# Shaping a minibinder against an NAD(P)H-dependent oxidoreductase

Our target is an NAD(P)H-dependent oxidoreductase from Bacillota, and the site we are looking at consists mostly of loops, with helices alongside.

Here is the target: MNYLVVSSHPYEGSFNAAVAKTVVETVSKNGHSVECIDLVKDGFNPLMTGQDLLQWRKGQIDDPLVLKYKAAIDKADIVVFPIPLWWASMPAALKGFCDKVFQLGWAYSYGPNGTMIGLLKNKKAVVITTMQTPNDYYNNQLQNPITGSFIKDTLQTCGFEVLKHFQIDQIATGGRAHAEEKLNEIRDYCFHFK

And here is the starting binder, 85 residues long: SNSYGLSREELLEKMENLIEAIEENLDAMGDDGDEDVRKQLEFLRDQTKELYEDFKADEDASEQEAARRLFGLAFALEQTMAGGN

A model of the two together, with the target as the first chain:
Amino acid sequence: MNYLVVSSHPYEGSFNAAVAKTVVETVSKNGHSVECIDLVKDGFNPLMTGQDLLQWRKGQIDDPLVLKYKAAIDKADIVVFPIPLWWASMPAALKGFCDKVFQLGWAYSYGPNGTMIGLLKNKKAVVITTMQTPNDYYNNQLQNPITGSFIKDTLQTCGFEVLKHFQIDQIATGGRAHAEEKLNEIRDYCFHFK
Amino acid sequence: SNSYGLSREELLEKMENLIEAIEENLDAMGDDGDEDVRKQLEFLRDQTKELYEDFKADEDASEQEAARRLFGLAFALEQTMAGGN
């Protein structure tokens, strides 16, 4: 299996970075191929410009990093997204990745009756969100915006099968045992990939 | 109840955990760390300890307000450390 990990956290010491490292180490030890994209380390520009919009309408954004990321997704069987939630949402780098990489004609198209068609139907995703906020507050008071926006309206619209969403809350207030338990859950899940 | 889904006992435990997390960051920083970051961490620790003691001492204290302060302090820790652990 070919894995791709798309990281968007700027701090290597973060829990989100520890999640990404755990995924890479576990899938590699199981004999799987893994490629890593670090959007911040790549210096990826998240801004969709007027020129980008013109190229998007033609199905061609020519940013070399966008081309690299599309090629990486093309090679991958499973794409893993470790996502820190800031202001209940994804970081700007990952939002720009969505805006610029998932282009008309590559990630989705329209059928003869105007129905939107996802083109990435053979791709699978695992989403791992990390946050300080308790899950009950995020789900009930904020209505789980990452599921609606990223999982449903972006990944699934483009055709991804989302295998699992690890929603990891209370990364500071949960204590060390909670953090270790969550890393072990991710490790166990990744160990049983075939 | 409260919008965070935590009992009074759970809130007290989470406050203790946050104090410990802040102290671990202070210890890891050592003497050579950024002084502005150290001062902010010490402030957050002191505020969390005050929240803990006030909440522990008052059985009638609002759980909703205590939780709001607690998770606000957890967010401030994340910003101080340039992202969550």
């Amino acid at each position: 299996m070919n894995y791709l990990v798309v990281s968007s956290h700027p701090y290597e010491g973060s829990f989100n970075a520890a999640v990404a490292k755990t995924v890479v180490e576990t899938v590699s030890k199981n004999g799987h191929s893994v490629e890593c994209i670090d959007l911040v380390k790549d210096g990826f520009n998240p801004l969709m410009t007027g020129q980008d919009l013109l190229q998007w309408r033609k199905g061609q954004i020519d940013d070399p990093l966008v081309l690299k990321y599309k090629a990486a997704i093309d090679k991958a069987d499973i794409v893993v997204f470790p996502i820190p939630l800031w202001w209940a949402s994804m970081p700007a780098a990952l939002k720009g990745f969505c805006d610029k990489v998932f282009q008309l004609g590559w990630a989705y198209s329209y059928g003869p009756n105007g129905t939107m068609i996802g083109l990435l139907k053979n791709k699978k995703a695992v989403v791992i969100t990390t946050m300080q906020t308790p899950n009950d507050y995020y789900n009930n008071q904020l209505q789980n915006p990452i599921t609606g926006s990223f999982i449903k309206d972006t990944l699934q619209t483009c055709g991804f099968e989302v295998l699992k969403h690890f929603q990891i809350d209370q990364i500071a207030t949960g204590g060390r045992a909670h953090a270790e338990e969550k890393l072990n859950e991710i490790r166990d899940y990744c160990f049983h990939f075939k | 109840s409260n919008s965070y889904g935590l009992s009074r006992e759970e809130l007290l435990e989470k406050m203790e955990n946050l104090i410990e997390a802040i102290e671990e960051n202070l210890d890891a920083m050592g003497d050579d760390g950024d002084e502005d970051v150290r001062k902010q961490l010490e402030f957050l620790r002191d505020q969390t300890k005050e929240l803990y003691e006030d909440f522990k001492a008052d059985e009638d204290a609002s759980e909703q307000e205590a939780a709001r302060r607690l998770f606000g302090l957890a967010f401030a820790l994340e910003q101080t450390m340039a992202g969550g652990n």

Every structure and binding effect here is computed, and would need experiments to confirm it. Each candidate makes one or more replacements in the best binder so far, which we call the parent.

## The helices facing target Thr173 and Gln132

We begin with Lys14→Tyr, in the binder's first helix. The lysine hydrogen-bonds to target Gln170 and rests against Thr173. In the parent, this replacement seems strongly unfavorable to predicted binding. No reliable pose emerges, perhaps because a rigid ring cannot reproduce the reach of lysine's flexible chain.

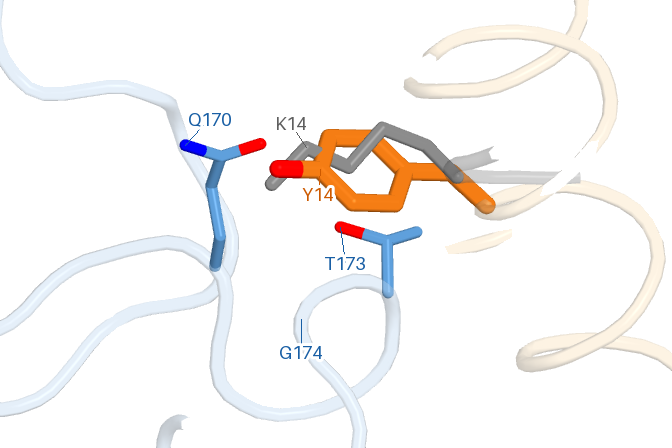
Lys14→Tyr, with the old side chain gray, the new one orange, and target Gln170, Thr173 and Gly174 blue. Each close-up shows one of several predicted models, with close polar atoms joined by dashes; the text follows the consensus of the predictions, so the two can differ.

Next comes Tyr4→Arg/Phe71→Met/Glu78→Gln. Tyr4, in the opening loop, touches target Pro134 and Tyr137. In the third helix, Phe71 meets target Pro134 and Thr173, and Glu78 hydrogen-bonds to target Gln132. Carrying all three, the binder is severely impaired in modelled binding. Its placement becomes uncertain, and with two rings and a charge removed together, we cannot assign blame.

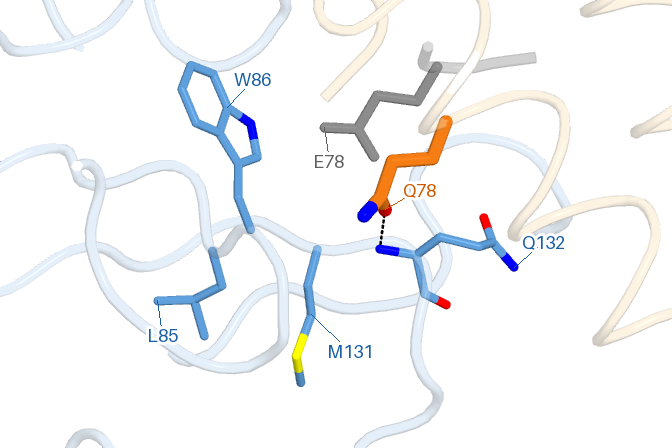
Glu78→Gln beside target Leu85, Trp86, Met131 and Gln132.

Leu70→Ser changes a third-helix leucine that lies against target Thr173. Per the model, binding moves sharply downward. There is no dependable pose; serine is probably too small and polar to cover the threonine's methyl group.

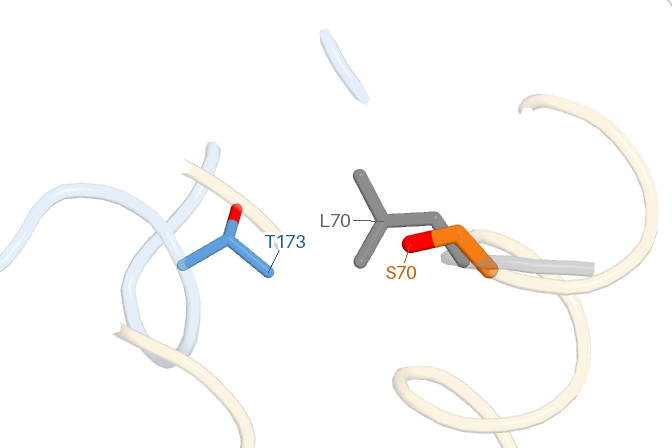
Leu70→Ser beside target Thr173.

Phe71→His alters the ring that meets target Pro134 and Thr173. Our calculations indicate that this strongly disfavors complex formation. The binder finds no clear position, suggesting that this patch needs a hydrophobic ring and histidine is too polar.

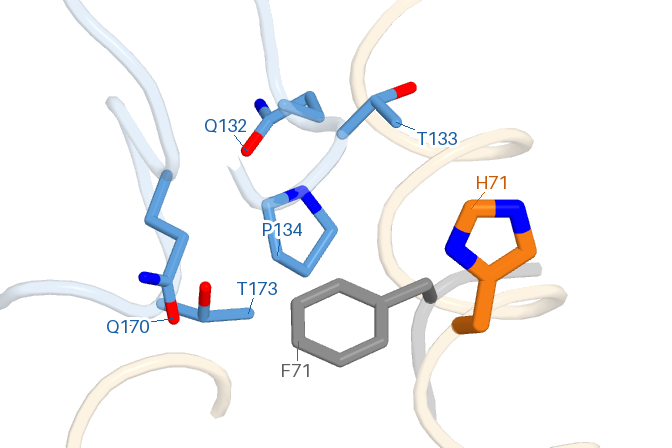
Phe71→His among target Gln132, Thr133, Pro134, Gln170 and Thr173.

## The binder's tail and the groove by target Phe15

Consider Leu77→Met/Gly84→Ser/Asn85→Val. Leu77, in the third helix, grazes target Ala172, while the two tail residues brush the area around target Phe15 and Ile171. With these replacements, predicted engagement is roughly preserved, and the parent stays. Met77 still grazes Ala172, Ser84 skims target Tyr11, and Val85 finds no lasting partner. Binder Met81 gains target Tyr11 as binder Leu18 leaves Thr173, changes that may cancel.

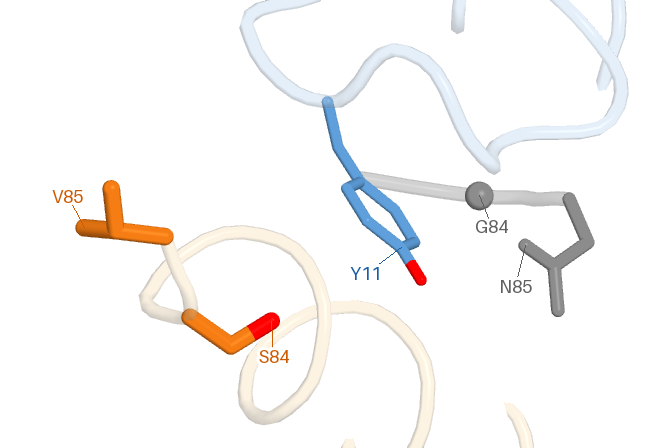
Asn85→Val/Gly84→Ser with target Tyr11, the parent overlaid on the new pose.

In Ser3→Glu/Glu78→Gln/Gly84→Trp, we replace a loop serine touching target Gln141, the glutamate bonded to target Gln132, and that lightly engaged glycine. According to the prediction, the binder becomes worse at holding the target. Without a trustworthy pose, we cannot separate the altered charges from the added bulk.

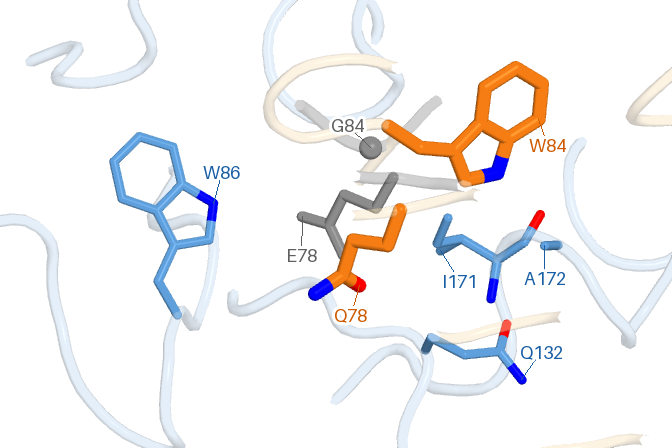
Gly84→Trp/Glu78→Gln with target Trp86, Gln132, Ile171 and Ala172.

Now take Asn85→Trp, where the terminal asparagine only brushes target Ser14, Phe15 and Ile171. This appears favorable to computed binding, and the candidate becomes the parent. Trp85 nestles against target Ser14, Phe15, Ala18, Arg176, Ala179 and Leu183, and makes a backbone-to-backbone hydrogen bond with Gly13. Binder Met81 and the Gly83 backbone also engage target Tyr11. The broad indole probably fills a groove that asparagine and valine are too small to span.

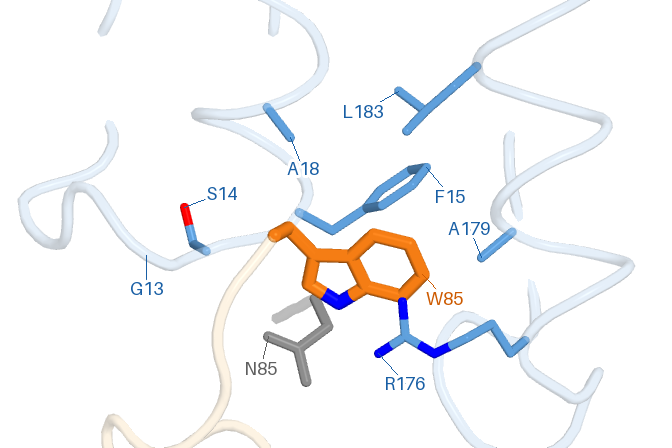
Asn85→Trp among target Gly13, Ser14, Phe15, Ala18, Arg176, Ala179 and Leu183, the previous parent overlaid on the new pose.

Leu77→Met now appears alone, replacing the leucine that grazes target Ala172. Carrying it, the binder is predicted to bind less well than the parent. Methionine adds no contact of its own. Binder Trp85 picks up target Ile171, but the tail loses its backbone bonds to target Tyr11 and Gly13. Those bonds were absent when we first met this replacement, which may explain the different outcome.

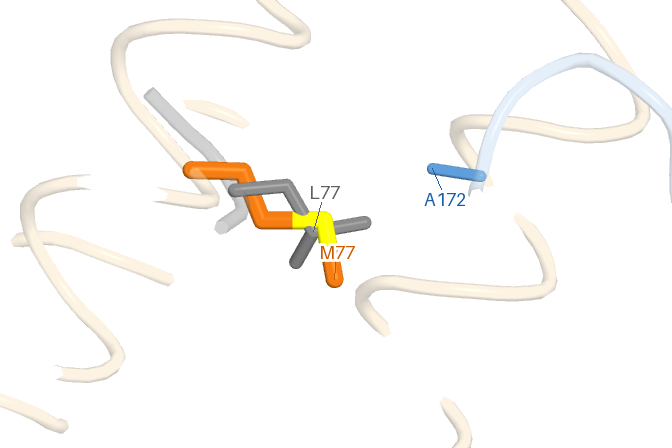
Leu77→Met beside target Ala172.

## Around target Ala172 and Trp86

Leu18→Phe enlarges a first-helix residue that leans on target Thr173. Modelled binding moves downward. The ring reaches both Ala172 and Thr173, and binder Glu78 meets target Trp86, yet the tail loses the same backbone bonds and its contact with target Ser14. Extra bulk here may shift the binder at the tail's expense.

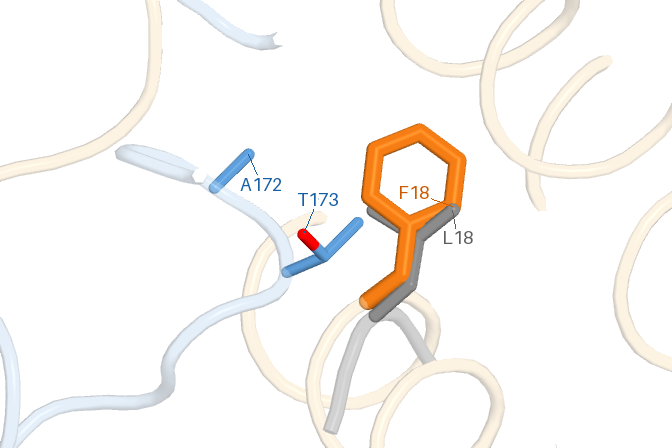
Leu18→Phe beside target Ala172 and Thr173.

Gln79→Met changes a third-helix glutamine with no consistent target partner. Our calculations indicate that it favors complex formation, so we carry it forward. Met79 lies against target Trp86, and binder Glu78 recovers its hydrogen bond to target Gln132. A flexible, nonpolar thioether plausibly suits the indole surface better than an amide does.

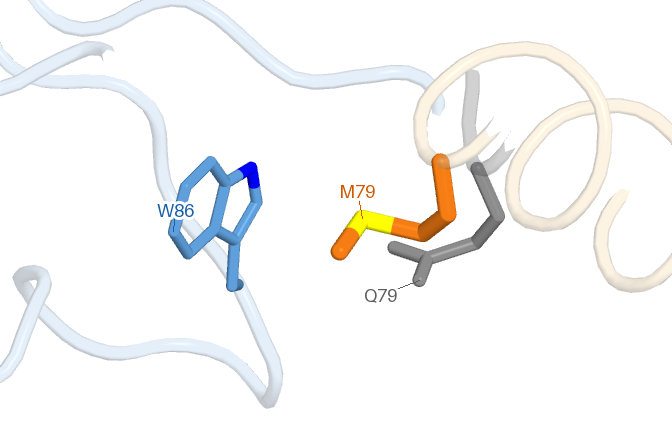
Gln79→Met beside target Trp86.

Tyr4→Lys/Phe75→Leu/Glu78→Phe involves several patches. Tyr4 touches target Pro134 and Tyr137, Phe75 touches target Trp86 and Trp87, and Glu78 hydrogen-bonds to target His9, Trp86 and Gln132. If the binder takes these on, its engagement is expected to be badly impaired. No convincing pose remains. Phenylalanine cannot make the glutamate's side-chain bonds, though either lost ring could matter too.

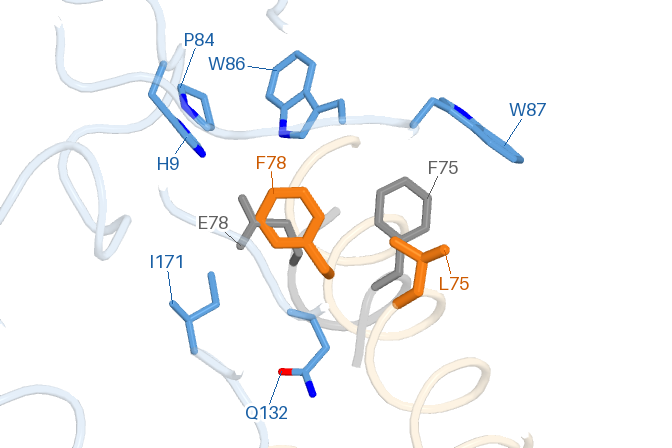
Glu78→Phe/Phe75→Leu near target His9, Trp86, Trp87 and Gln132.

## The two ends of the binder

Trp85→Glu replaces the indole lying among target Phe15, Arg176, Leu183 and their neighbors. According to the prediction, the binder becomes far worse at holding the target. Glu85 keeps no stable contact despite the arginine at this site, which suggests that the groove rewards nonpolar surface over negative charge.

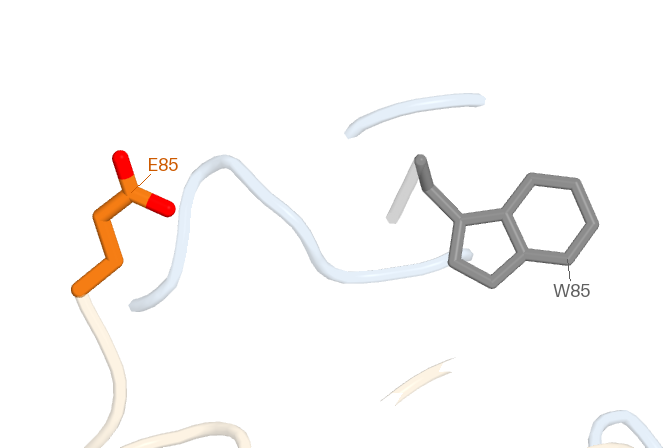
Trp85→Glu, with the parent overlaid on the new pose.

Now consider Ser3→Leu/Glu63→Leu/Gly84→Ala. Ser3 touches target Tyr137 and Gln141, Glu63 in the third helix has no steady partner, and Gly84 skims target Gly13 and Arg176. Together they seem favorable to predicted binding, giving us a new parent. Leu3 keeps the serine's partners, Leu63 remains unengaged, and the Ala84 backbone hydrogen-bonds to target Arg176. Binder Glu78 also settles against target Trp86. Leucine may cover the tyrosine better, and alanine may steady the tail, but no candidate isolates either effect.

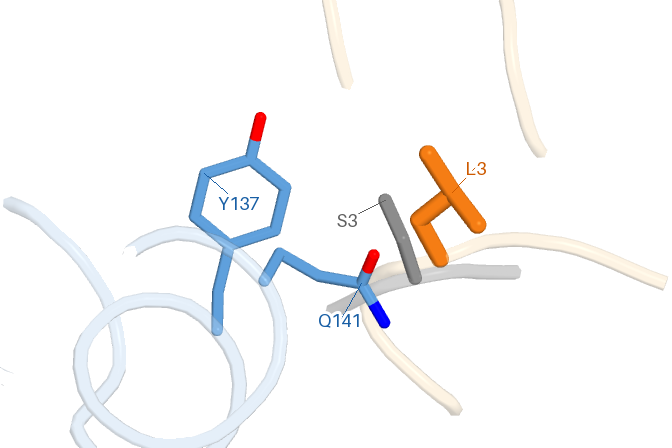
Ser3→Leu beside target Tyr137 and Gln141.

## From target Ala172 across to Gln132

Ala21→Trp changes a first-helix alanine that sits against target Ala172. Carrying the tryptophan, the binder is impaired in computed binding. The ring touches target Ile171 as well as Ala172, and binder Leu18 regains target Thr173, so the contacts alone do not explain the decline.

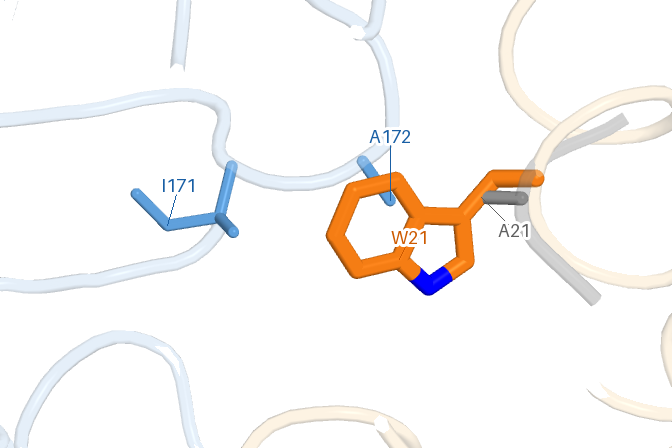
Ala21→Trp beside target Ile171 and Ala172.

Ala21→Phe puts a different ring in place of that alanine facing target Ala172. Per the model, binding moves downward from the parent. Phe21 keeps that partner and binder Leu18 regains target Thr173, but binder Trp85 loses its bond to target Gly13 and its contacts with Glu180 and Leu183. Both rings may be too bulky for such a close approach.

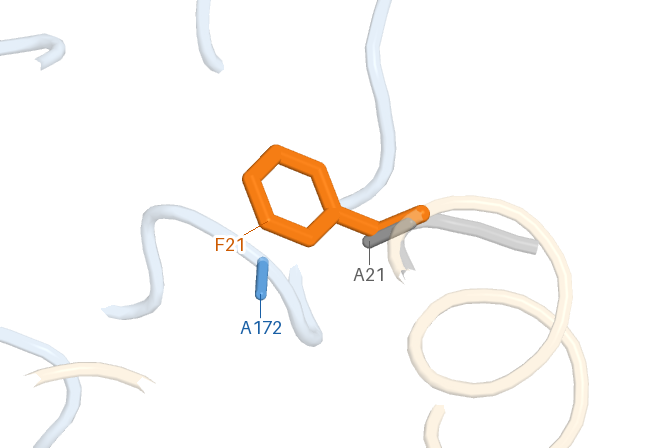
Ala21→Phe beside target Ala172.

Ala84→Leu enlarges the tail residue whose backbone bonds to target Arg176. Our calculations indicate that this strongly disfavors complex formation. No reliable pose results. Crowding is a reasonable guess, since glycine, serine and alanine are accommodated here, while the candidate containing Trp84 also falls behind.

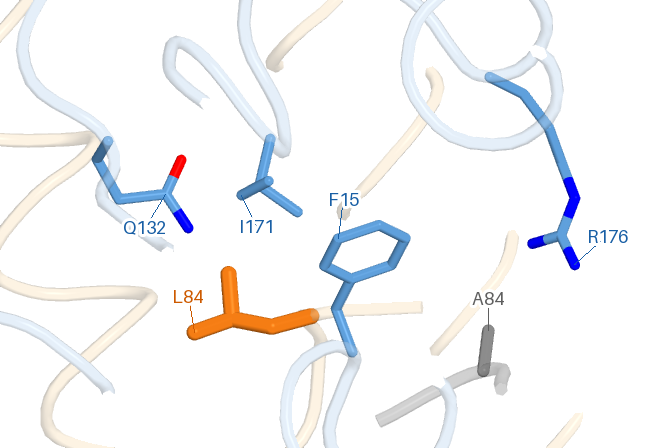
Ala84→Leu overlaid on the parent's pose, with target Phe15, Gln132, Ile171 and Arg176.

Glu78→Arg reverses the charge of a residue that touches and hydrogen-bonds to target Trp86 and Gln132. With arginine, engagement is expected to be greatly impaired. The binder has no settled placement, probably because a longer hydrogen-bond donor cannot stand in for a carboxylate acceptor.

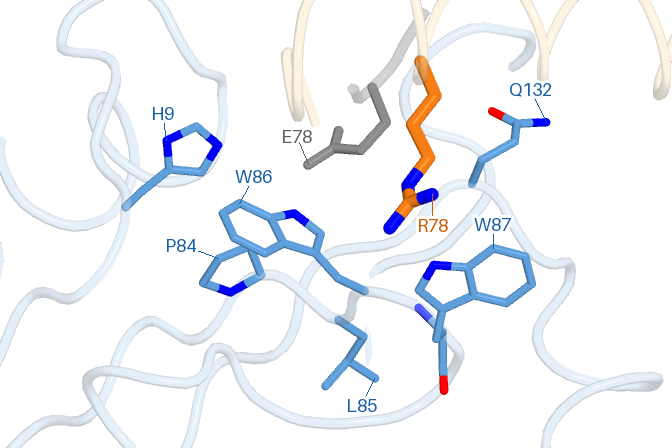
Glu78→Arg near target His9, Trp86, Trp87 and Gln132.

## What this target wants

The best design carries Ser3→Leu/Glu63→Leu/Gln79→Met/Gly84→Ala/Asn85→Trp. It is predicted to bind far better than the starting binder, with a confidently modelled interface.

Its sequence is: SNLYGLSREELLEKMENLIEAIEENLDAMGDDGDEDVRKQLEFLRDQTKELYEDFKADEDASLQEAARRLFGLAFALEMTMAGAW

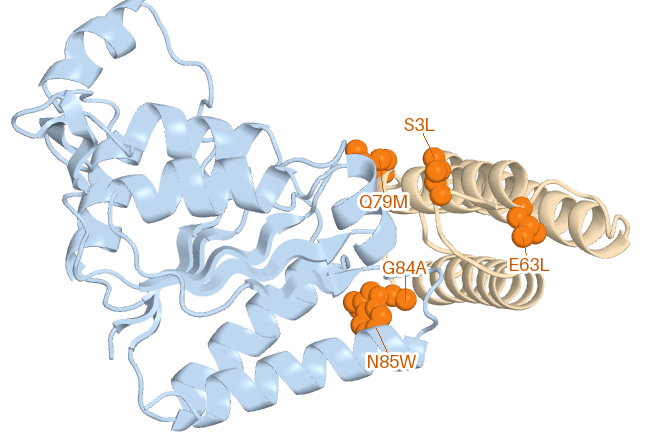
The whole final complex, with the target pale blue, the binder pale orange, and side chains that differ from the start as orange spheres.

The predictions favor a large aromatic at binder position 85, filling the groove by target Phe15, and a flexible hydrophobic residue at 79, against target Trp86. Around target Thr173, they favor keeping the binder's long hydrogen-bond donor Lys14 and its nonpolar Leu70 and Phe71. They also favor the carboxylate of binder Glu78 facing target Trp86 and Gln132, and a small residue at binder position 84. Support for binder Leu3, Tyr4 and Phe75 is less direct, because those positions change only in combinations.

The predictions argue against small or polar substitutes at binder positions 70 and 71, a positive charge at 78, an acid at 85, methionine at 77, and extra bulk at 18, 21 or 84. A new local contact can come with a loosened tail, so we have to judge each replacement across the whole interface.